Target, the chromosome partitioning protein ParA from Bacteroidota (possibly a single domain): MGKIIAIANQKGGVGKTTTAINLAAALAILENKVLLIDADPQANATSGVGVVGDQISITTYECLTENADPHDGIVSTQTPNLDLLPSSIDLVGAEIELVNAEDREFKMRQLIEKSSR

Starting minibinder: MIIILVFNLSAWLGDDADEDDIERFLKGMLSGYEVDDDEIKKIAKKLAKNPDAPLSVLNARRN

In silico complex, binder last:
């Protein structure tokens, strides 16, 4: 049985990123398997866990807009038990497309479902 | 496994989203999971009134 913890605000900011990173690390240290999905175009959670450009290929952008398999993009972090699906600046372009999309909540739901399998 | 999802609501809904828009988005993205509908409504109201307020935790479990 999977568990999802969603961390968001309506505007950008650093509060949600710090909360997400600290919670993810704490749960991973307690030996839970944790996947952090960074779906913010600023990619602050991605950089905050130490994942850099040469580790990144498939991101949330491709998963949301091109139906890419999130498992092809998931990378390990320096913290044991903590994996990341990274974000990138390309997600800015997807935001414009997704704001006008009828089924945008469905695209997020699919990402979550595919990531949990 | 625990999934922690980080996202920005204005990126998905625009700056003009009202409480009903936010509630519908949260319900839709978590459809198929057990989640407290009253908590979703509470969070949607909070975010609509205070756009800078963080959504701390919305806990959902697959049935």
């Amino acid at each position: 049985m999977g568990k999802i913890i969603a961390i968001a605000n309506q505007k950008g900011g650093v509060g949600k990123t710090t909360t997400a990173i600290n919670l993810a690390a704490a749960l991973a240290i307690l030996e839970n398997k944790v996947l952090l999905i960074d779906a913010d175009p600023q990619a602050n959670a991605t950089s905050g866990v130490g994942v850099v450009g040469d580790q990144i290929s498939i991101t949330t952008y491709e998963c949301l807009t091109e139906n890419a398999d999130p498992h092809d993009g998931i990378v390990s972090t320096q913290t044991p038990n903590l994996d990341l699906l990274p974000s990138s600046i390309d997600l800015v372009g997807a935001e414009i497309e997704l704001v006008n999309a009828e089924d945008r909540e469905f695209k997020m739901r699919q990402l979550i479902e595919k990531s949990s399998r | 496994m625990i999934i922690i999802l980080v996202f920005n609501l204005s990126a998905w809904l625009g700056d003009d989203a009202d409480e009903d828009d936010i509630e519908r988005f949260l319900k839709g993205m978590l459809s198929g999971y057990e989640v407290d509908d009253d908590e979703i409504k509470k969070i949607a109201k909070k975010l609509a009134k205070n756009p800078d307020a963080p959504l701390s935790v919305l806990n959902a479990r697959r049935n």

The binder's first strand pairs with two target strands, around Ile5 and Leu35, while its second runs along target Ile4 to Ala8. Its helices meet the target helix bearing Arg104, Met108 and Ile112. Every structure and outcome here is computed, with nothing measured in an assay. Mutations are always in the binder, and each trial starts from the best design so far, the incumbent.

## Trial 1

The mutations are leucine 5 to phenylalanine, tyrosine 33 to alanine, alanine 53 to proline and proline 54 to valine. Leu5 and Tyr33 both touch target Ile112; the other two graze Asn9. Would this binder hold on more firmly?

No, less firmly, the prediction says. Phe5 keeps leucine's partners, but Ala33 loses target Ile4 and Ile112, a possible cause.

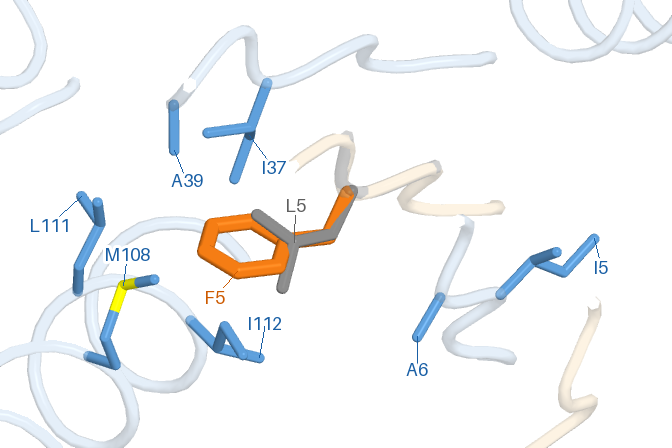
Leucine 5 to phenylalanine near target Ile37, Met108 and Ile112, with the old side chain gray, the new orange and the target blue. In every panel, a dashed line is a polar contact in that particular model; the description keeps to bonds found in a majority of the models.

## Trial 2

Tighter or looser binding after alanine 53 to glutamine and leucine 55 to glutamine? The alanine grazes target Asn9, and the leucine rests on Ala8.

Neither, as modelled. Gln55 loses that packing but keeps its backbone hydrogen bond to target Ala8, which may be enough.

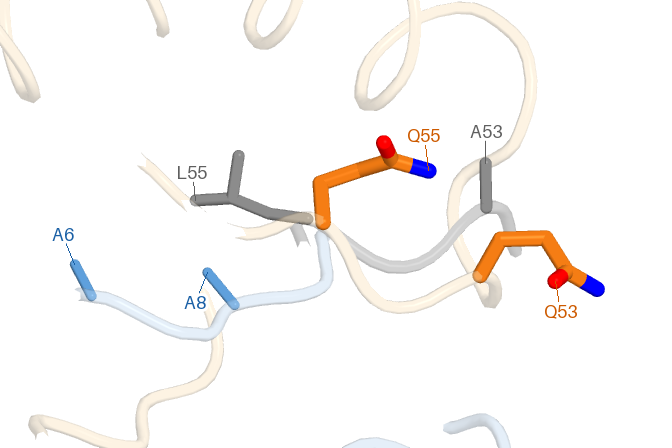
Leucine 55 and alanine 53 to glutamine, with target Ala6 and Ala8.

## Trial 3

Here isoleucine 4 goes to leucine, leucine 13 to serine and proline 51 to methionine. Ile4 sits among target Ile7, Leu23, Ala24, Val34 and Leu36; Leu13 touches Arg104, and Pro51 bonds to Gln10 and Lys11. Can this variant out-bind the incumbent?

No, it is predicted to fall short. Leu4 loses target Ile7, Val34 and Leu36, suggesting that branching matters, although Ser13 and Met51 also shed contacts.

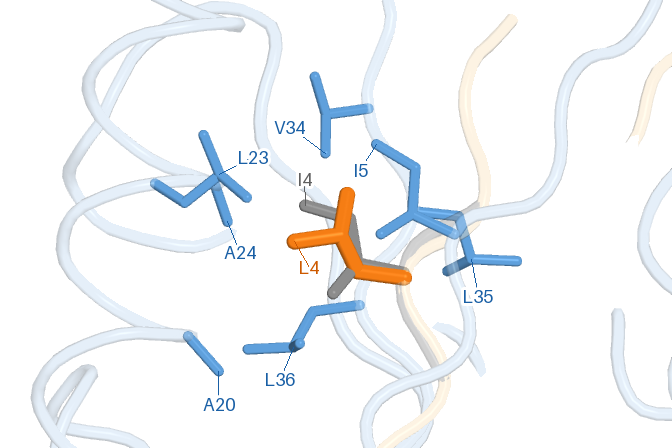
Isoleucine 4 to leucine among target Leu23, Ala24, Val34 and Leu36.

## Trial 4

Suppose tryptophan 12 goes to phenylalanine and arginine 62 to methionine. Trp12, in the first helix, touches target Leu64, Leu98, Arg104 and Met108; Arg62 bonds to Gly2 through its backbone. Would the grip be firmer?

Yes, in the model, and this becomes the incumbent. Phe12 keeps target Leu64 and Met108, while Met62 adds packing against Gly2, Lys3, Ile4 and Ser116. Removing a positive charge near Lys3 may help, though neither mutation is tested alone.

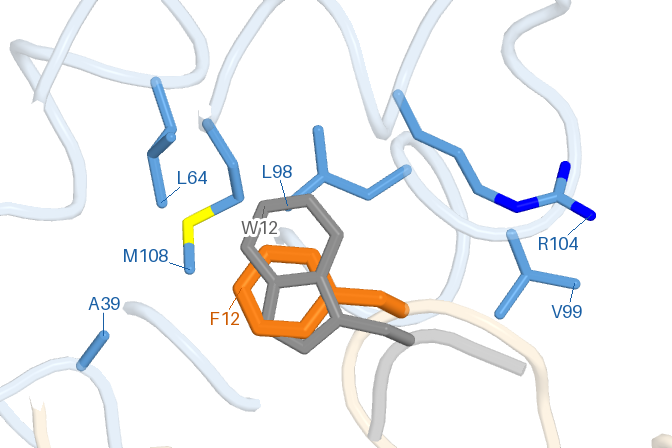
Tryptophan 12 to phenylalanine near target Leu64, Leu98 and Met108.

## Trial 5

Next come isoleucine 2 to methionine, valine 6 to phenylalanine, phenylalanine 7 to alanine and leucine 58 to phenylalanine. These strand residues meet target Leu27, Lys16, Met108 and Ala6, respectively. Tighter or looser?

Much looser, by prediction. Phe6 pushes in among target Ile7, Thr17, Ala20 and Asp40, while Ala7 gives up Ala8, Ala39 and Met108 packing. Crowding beside a new cavity could explain it.

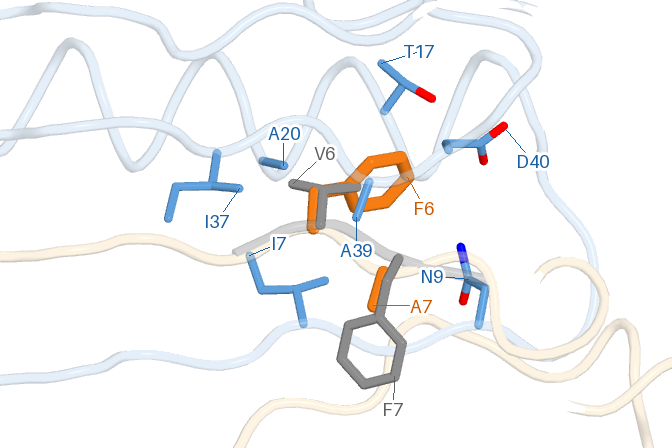
Valine 6 to phenylalanine and phenylalanine 7 to alanine, near target Ile7, Ala20 and Ala39.

## Trial 6

This trial takes methionine 1 to leucine, leucine 55 to phenylalanine and serine 56 to valine. Met1 touches target Leu35, Leu55 now lies on Ile7, Lys16 and Thr19, and Ser56 pairs with Ala8. Can the variant beat the incumbent?

Yes, it is predicted to, and all three carry forward. Leu1 shifts to target Lys33 and Ser116, Phe55 adds Gly15, and strand-friendly Val56 packs against Ala8. Fuller nonpolar coverage probably helps.

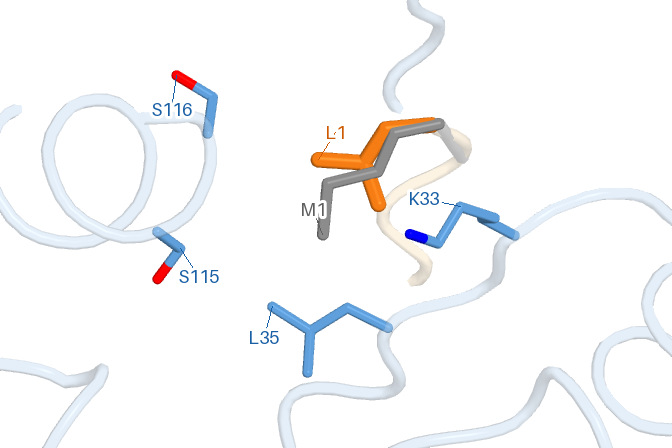
Methionine 1 to leucine near target Lys33, Leu35 and Ser116.

## Trial 7

Take isoleucine 2 to glutamate, asparagine 8 to phenylalanine, methionine 29 to phenylalanine and leucine 30 to tyrosine. Ile2 lies against target Ile5 and Leu27; the others touch Lys11, Met108 and Ile4, respectively. Would the binder hold more firmly?

No, far less firmly, as computed. Both phenylalanines add contacts, but Glu2 loses target Ile5 and Leu27, and Tyr30 loses Ile4. A charge in a greasy site is a plausible culprit.

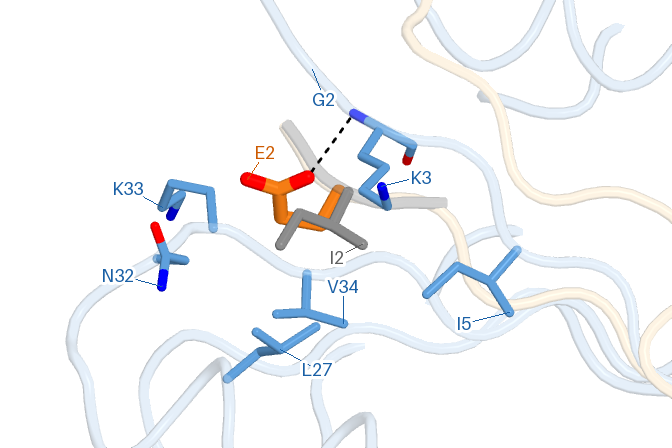
Isoleucine 2 to glutamate near target Ile5, Leu27 and Asn32.

## Trial 8

Tighter or looser after alanine 11 to proline and asparagine 59 to glutamate? Ala11 touches target Pro41, and Asn59 skims Ile4 and Ile5.

Neither, really, in the prediction. Glu59 forms a salt bridge with target Lys3, while Pro11 loses Pro41. The two may cancel, or both may matter little.

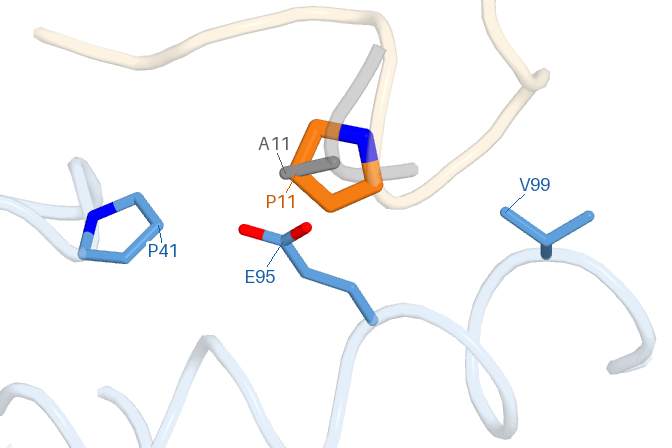
Alanine 11 to proline near target Pro41, Glu95 and Val99.

## Trial 9

Now isoleucine 4 goes to tryptophan, arginine 24 to histidine, methionine 29 to aspartate and serine 31 to tryptophan. Ile4 fills the target pocket around Leu23; the others lie by Arg104, Met108 and Arg109, respectively. Can this out-bind the incumbent?

No, it is predicted to fall far short, and no reliable complex emerges. Trp4 may overfill the pocket, and Asp29 puts charge where nonpolar packing was.

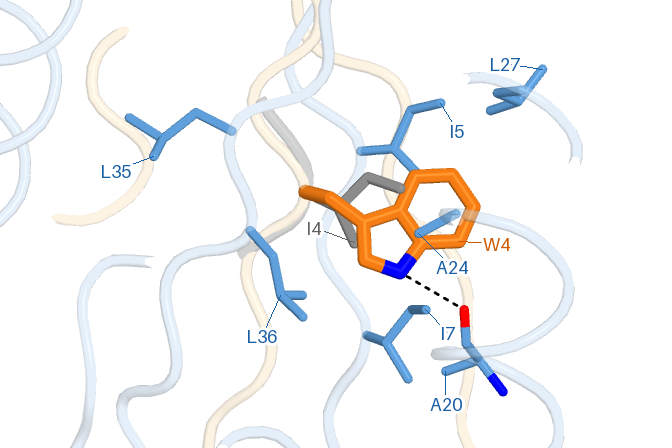
Isoleucine 4 to tryptophan near target Ile7, Ala20, Ala24 and Leu36.

## Trial 10

Consider isoleucine 2 to leucine, proline 51 to leucine and valine 56 to alanine, which touch target Ile5, Gln10 and Ala8, respectively. Would the hold be firmer?

No, the modelled hold is far weaker. Each loses that packing, though Leu2 gains target Lys3 and Val34. Losing proline may also loosen the binder's loop, but the contacts hardly explain so large a drop.

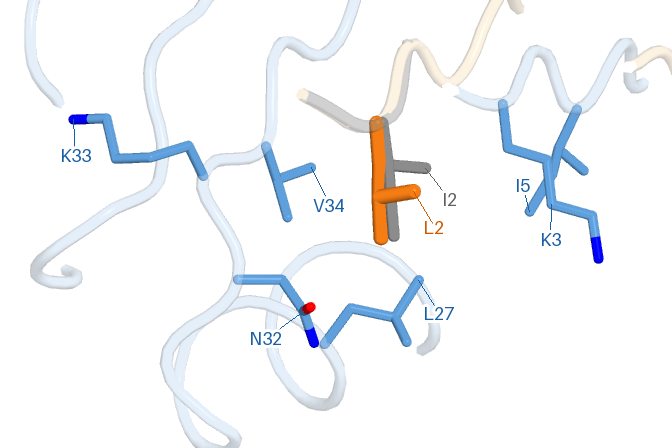
Isoleucine 2 to leucine near target Lys3, Ile5, Leu27 and Val34.

## Trial 11

The mutations are valine 6 to alanine, asparagine 8 to proline, serine 10 to arginine and asparagine 59 to glutamate. The first three touch target Lys16, Lys11 and Gln10, respectively; Asn59 skims Ile4. Tighter or looser?

Tighter, by prediction, and all four join the incumbent. Ala6 keeps its contacts, Pro8 adds target Asp40 and Pro41, Arg10 leans on Lys11, and Glu59 only brushes Lys3 and Ile4. Proline may brace the end of the strand, but the credit cannot be divided.

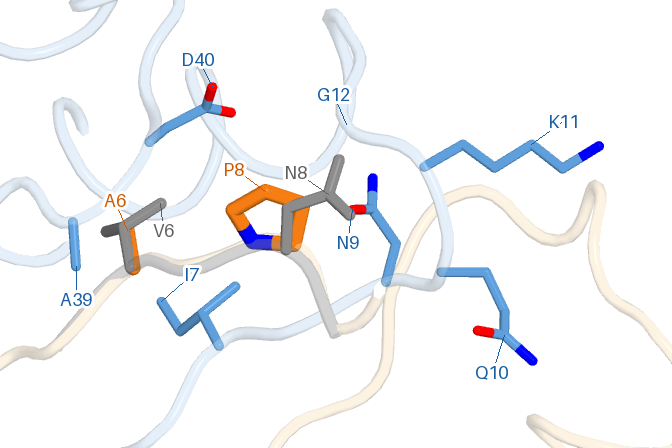
Valine 6 to alanine and asparagine 8 to proline, near target Lys11, Ala39 and Asp40.

## Trial 12

Can a variant with aspartate 18 to serine, leucine 26 to phenylalanine and tyrosine 33 to phenylalanine out-bind the incumbent? Only Tyr33 has steady contacts, covering target Ile4, Arg109 and Ile112 and hydrogen-bonding to Arg109.

No, the prediction is a tie. Phe33 keeps the packing without the bond, so the hydroxyl seems dispensable.

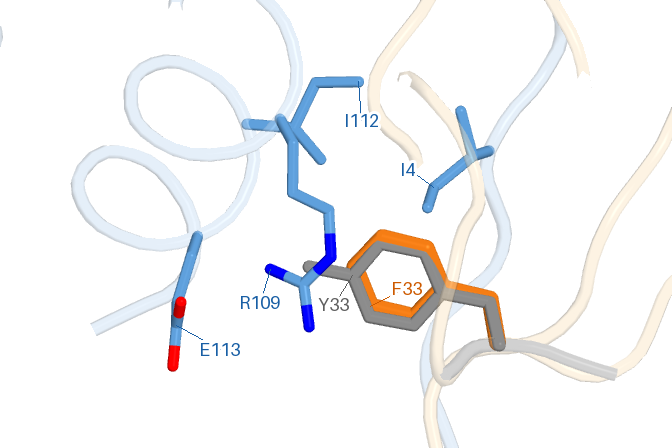
Tyrosine 33 to phenylalanine beside target Ile4, Arg109 and Ile112.

## Trial 13

Tyrosine 33 to phenylalanine returns, with arginine 10 to alanine, valine 57 to threonine and methionine 62 to leucine. Arg10 touches target Lys11, Val57 grazes Ala6, and Met62 covers Gly2 to Ile4. Would binding be firmer?

No, about as firm as before, in the model. Leu62 reproduces methionine's contacts, and Phe33 keeps target Ile4 and Ile112. Ala10 loses Lys11, suggesting that the arginine is not essential.

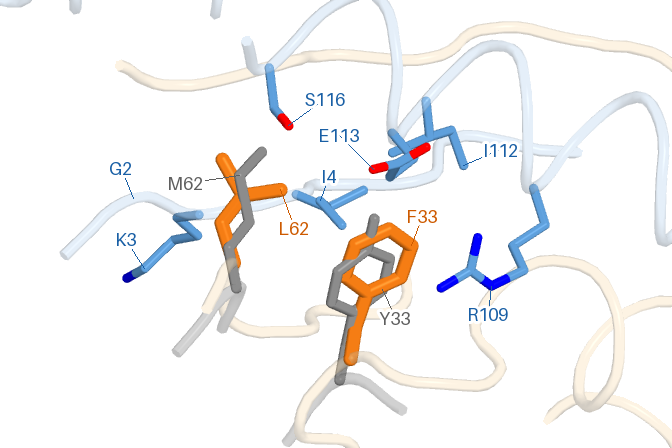
Methionine 62 to leucine and tyrosine 33 to phenylalanine, near target Lys3, Ile4 and Ile112.

## Trial 14

Tighter or looser after alanine 17 to proline, leucine 26 to phenylalanine and lysine 45 to arginine? None of the old residues steadily touches the target.

Neither, as computed. Pro17 reaches target Gln10 and Phe26 brushes Ala6 and Ala8, contacts perhaps too peripheral to matter.

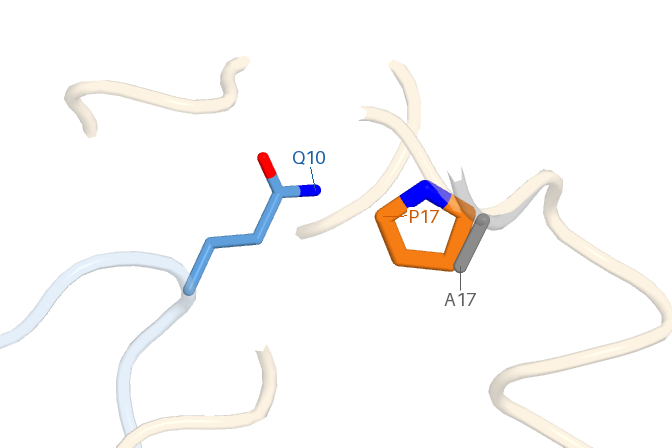
Alanine 17 to proline beside target Gln10.

## Trial 15

Here leucine 5 goes to tryptophan, leucine 9 to isoleucine and proline 54 to isoleucine. Leu5 nestles against target Ile37, Met108 and Ile112, while Leu9 and Pro54 bond to Asn9. Can this beat the incumbent?

No, it is predicted to trail badly, with no trustworthy placement. Position 5 kept its contacts as phenylalanine, but tryptophan may exceed the space.

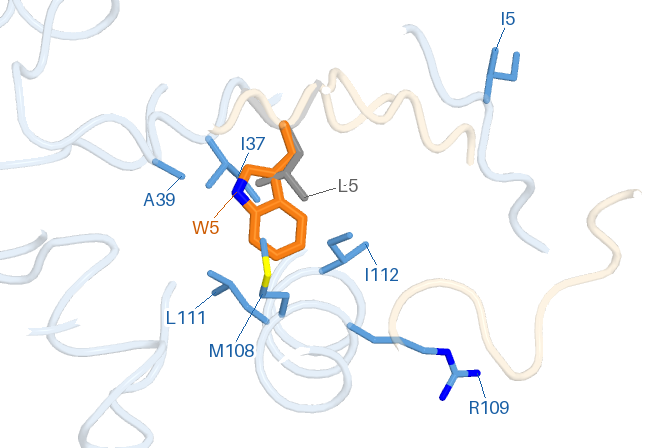
Leucine 5 to tryptophan near target Ile37, Met108 and Ile112.

## Trial 16

Suppose leucine 5 goes to asparagine, leucine 13 to glutamate, methionine 29 to aspartate and leucine 30 to isoleucine. Leu5 and Met29 share target Met108, Leu13 touches Arg104, and Leu30 touches Ile4. Would the grip be firmer?

No, the predicted grip is far weaker, and the binder's position is uncertain. Polar groups buried against this nonpolar face would probably lose water without finding partners.

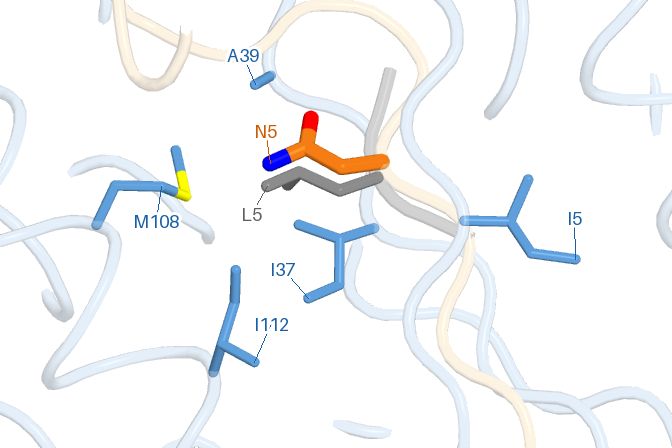
Leucine 5 to asparagine near target Ile37, Met108 and Ile112.

## Trial 17

Next are proline 8 to glutamate, alanine 11 to valine, phenylalanine 12 to aspartate and leucine 13 to valine. Pro8 and Ala11 share target Pro41, Phe12 covers Leu64, Leu98 and Met108, and Leu13 touches Arg104. Tighter or looser?

Looser, the model says. Asp12 gains a salt bridge to target Arg104 but abandons the nonpolar patch, Glu8 sits near like-charged Asp40, and Val13 loses contact. One ion pair apparently cannot repay all that.

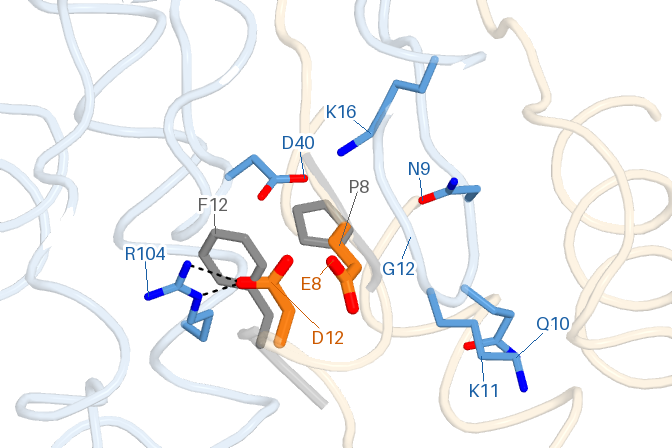
Proline 8 to glutamate and phenylalanine 12 to aspartate, near target Lys11, Asp40 and Arg104.

## Trial 18

Take isoleucine 2 to methionine, alanine 6 to tryptophan and glutamate 59 to arginine, which touch target Ile5, Lys16 and, faintly, Lys3, respectively. Can this out-bind the incumbent?

No, it falls far short in the prediction. Trp6 adds target Ile7, Thr17, Ala20 and a hydrogen bond to Asp40, yet neighboring binder contacts fade, suggesting crowding. Met2, which loses target Ile5 here and also accompanied Phe6, could share the blame.

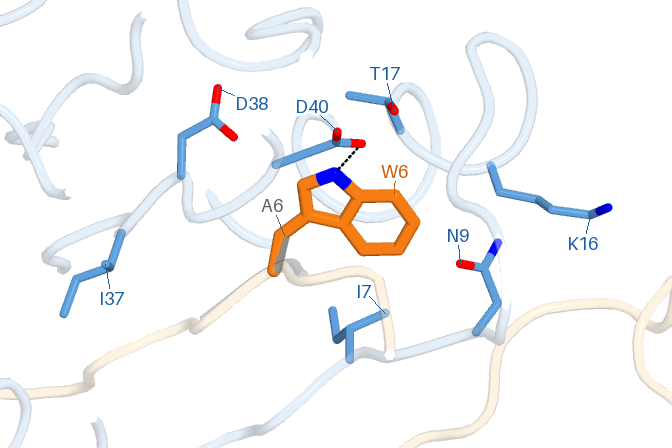
Alanine 6 to tryptophan near target Ile7, Lys16, Thr17 and Asp40.

## What the target wants

The best design, from trial 11, is: LIIILAFPLRAFLGDDADEDDIERFLKGMLSGYEVDDDEIKKIAKKLAKNPDAPFVVLEARMN

It combines the mutations of trials 4, 6 and 11 and is predicted to bind far better than the start, with a confidently modelled interface.

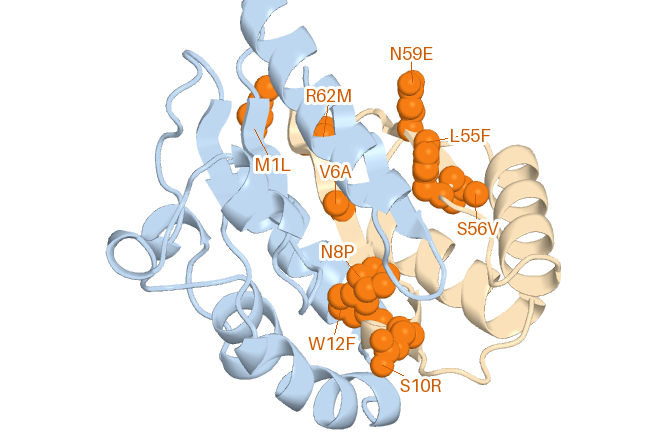
The final complex, target pale blue and binder pale orange, with side chains that differ from the start as orange spheres.

Since mutations came in groups, these lessons are inferences. The predictions favor a first strand that pairs with both target strands and carries closely fitting nonpolar side chains: binder Ile2 against target Leu27, Ile4 in the Leu23 pocket, and Leu5 and Phe7 against Met108. They favor a small residue at binder position 6, followed by proline at 8.

Around that core, the favored binder has Phe12 on target Leu64 and Leu98, Met29 on Met108, an aromatic ring at 33 on Ile112, and methionine or leucine at 62. Binder Pro51, Phe55 and Val56 cover the stretch from target Ile7 to Thr19. The predictions disfavor designs with tryptophan at binder positions 4, 5 or 6, or polar replacements at 2, 5, 12 or 29, even when these bring a new hydrogen bond or salt bridge.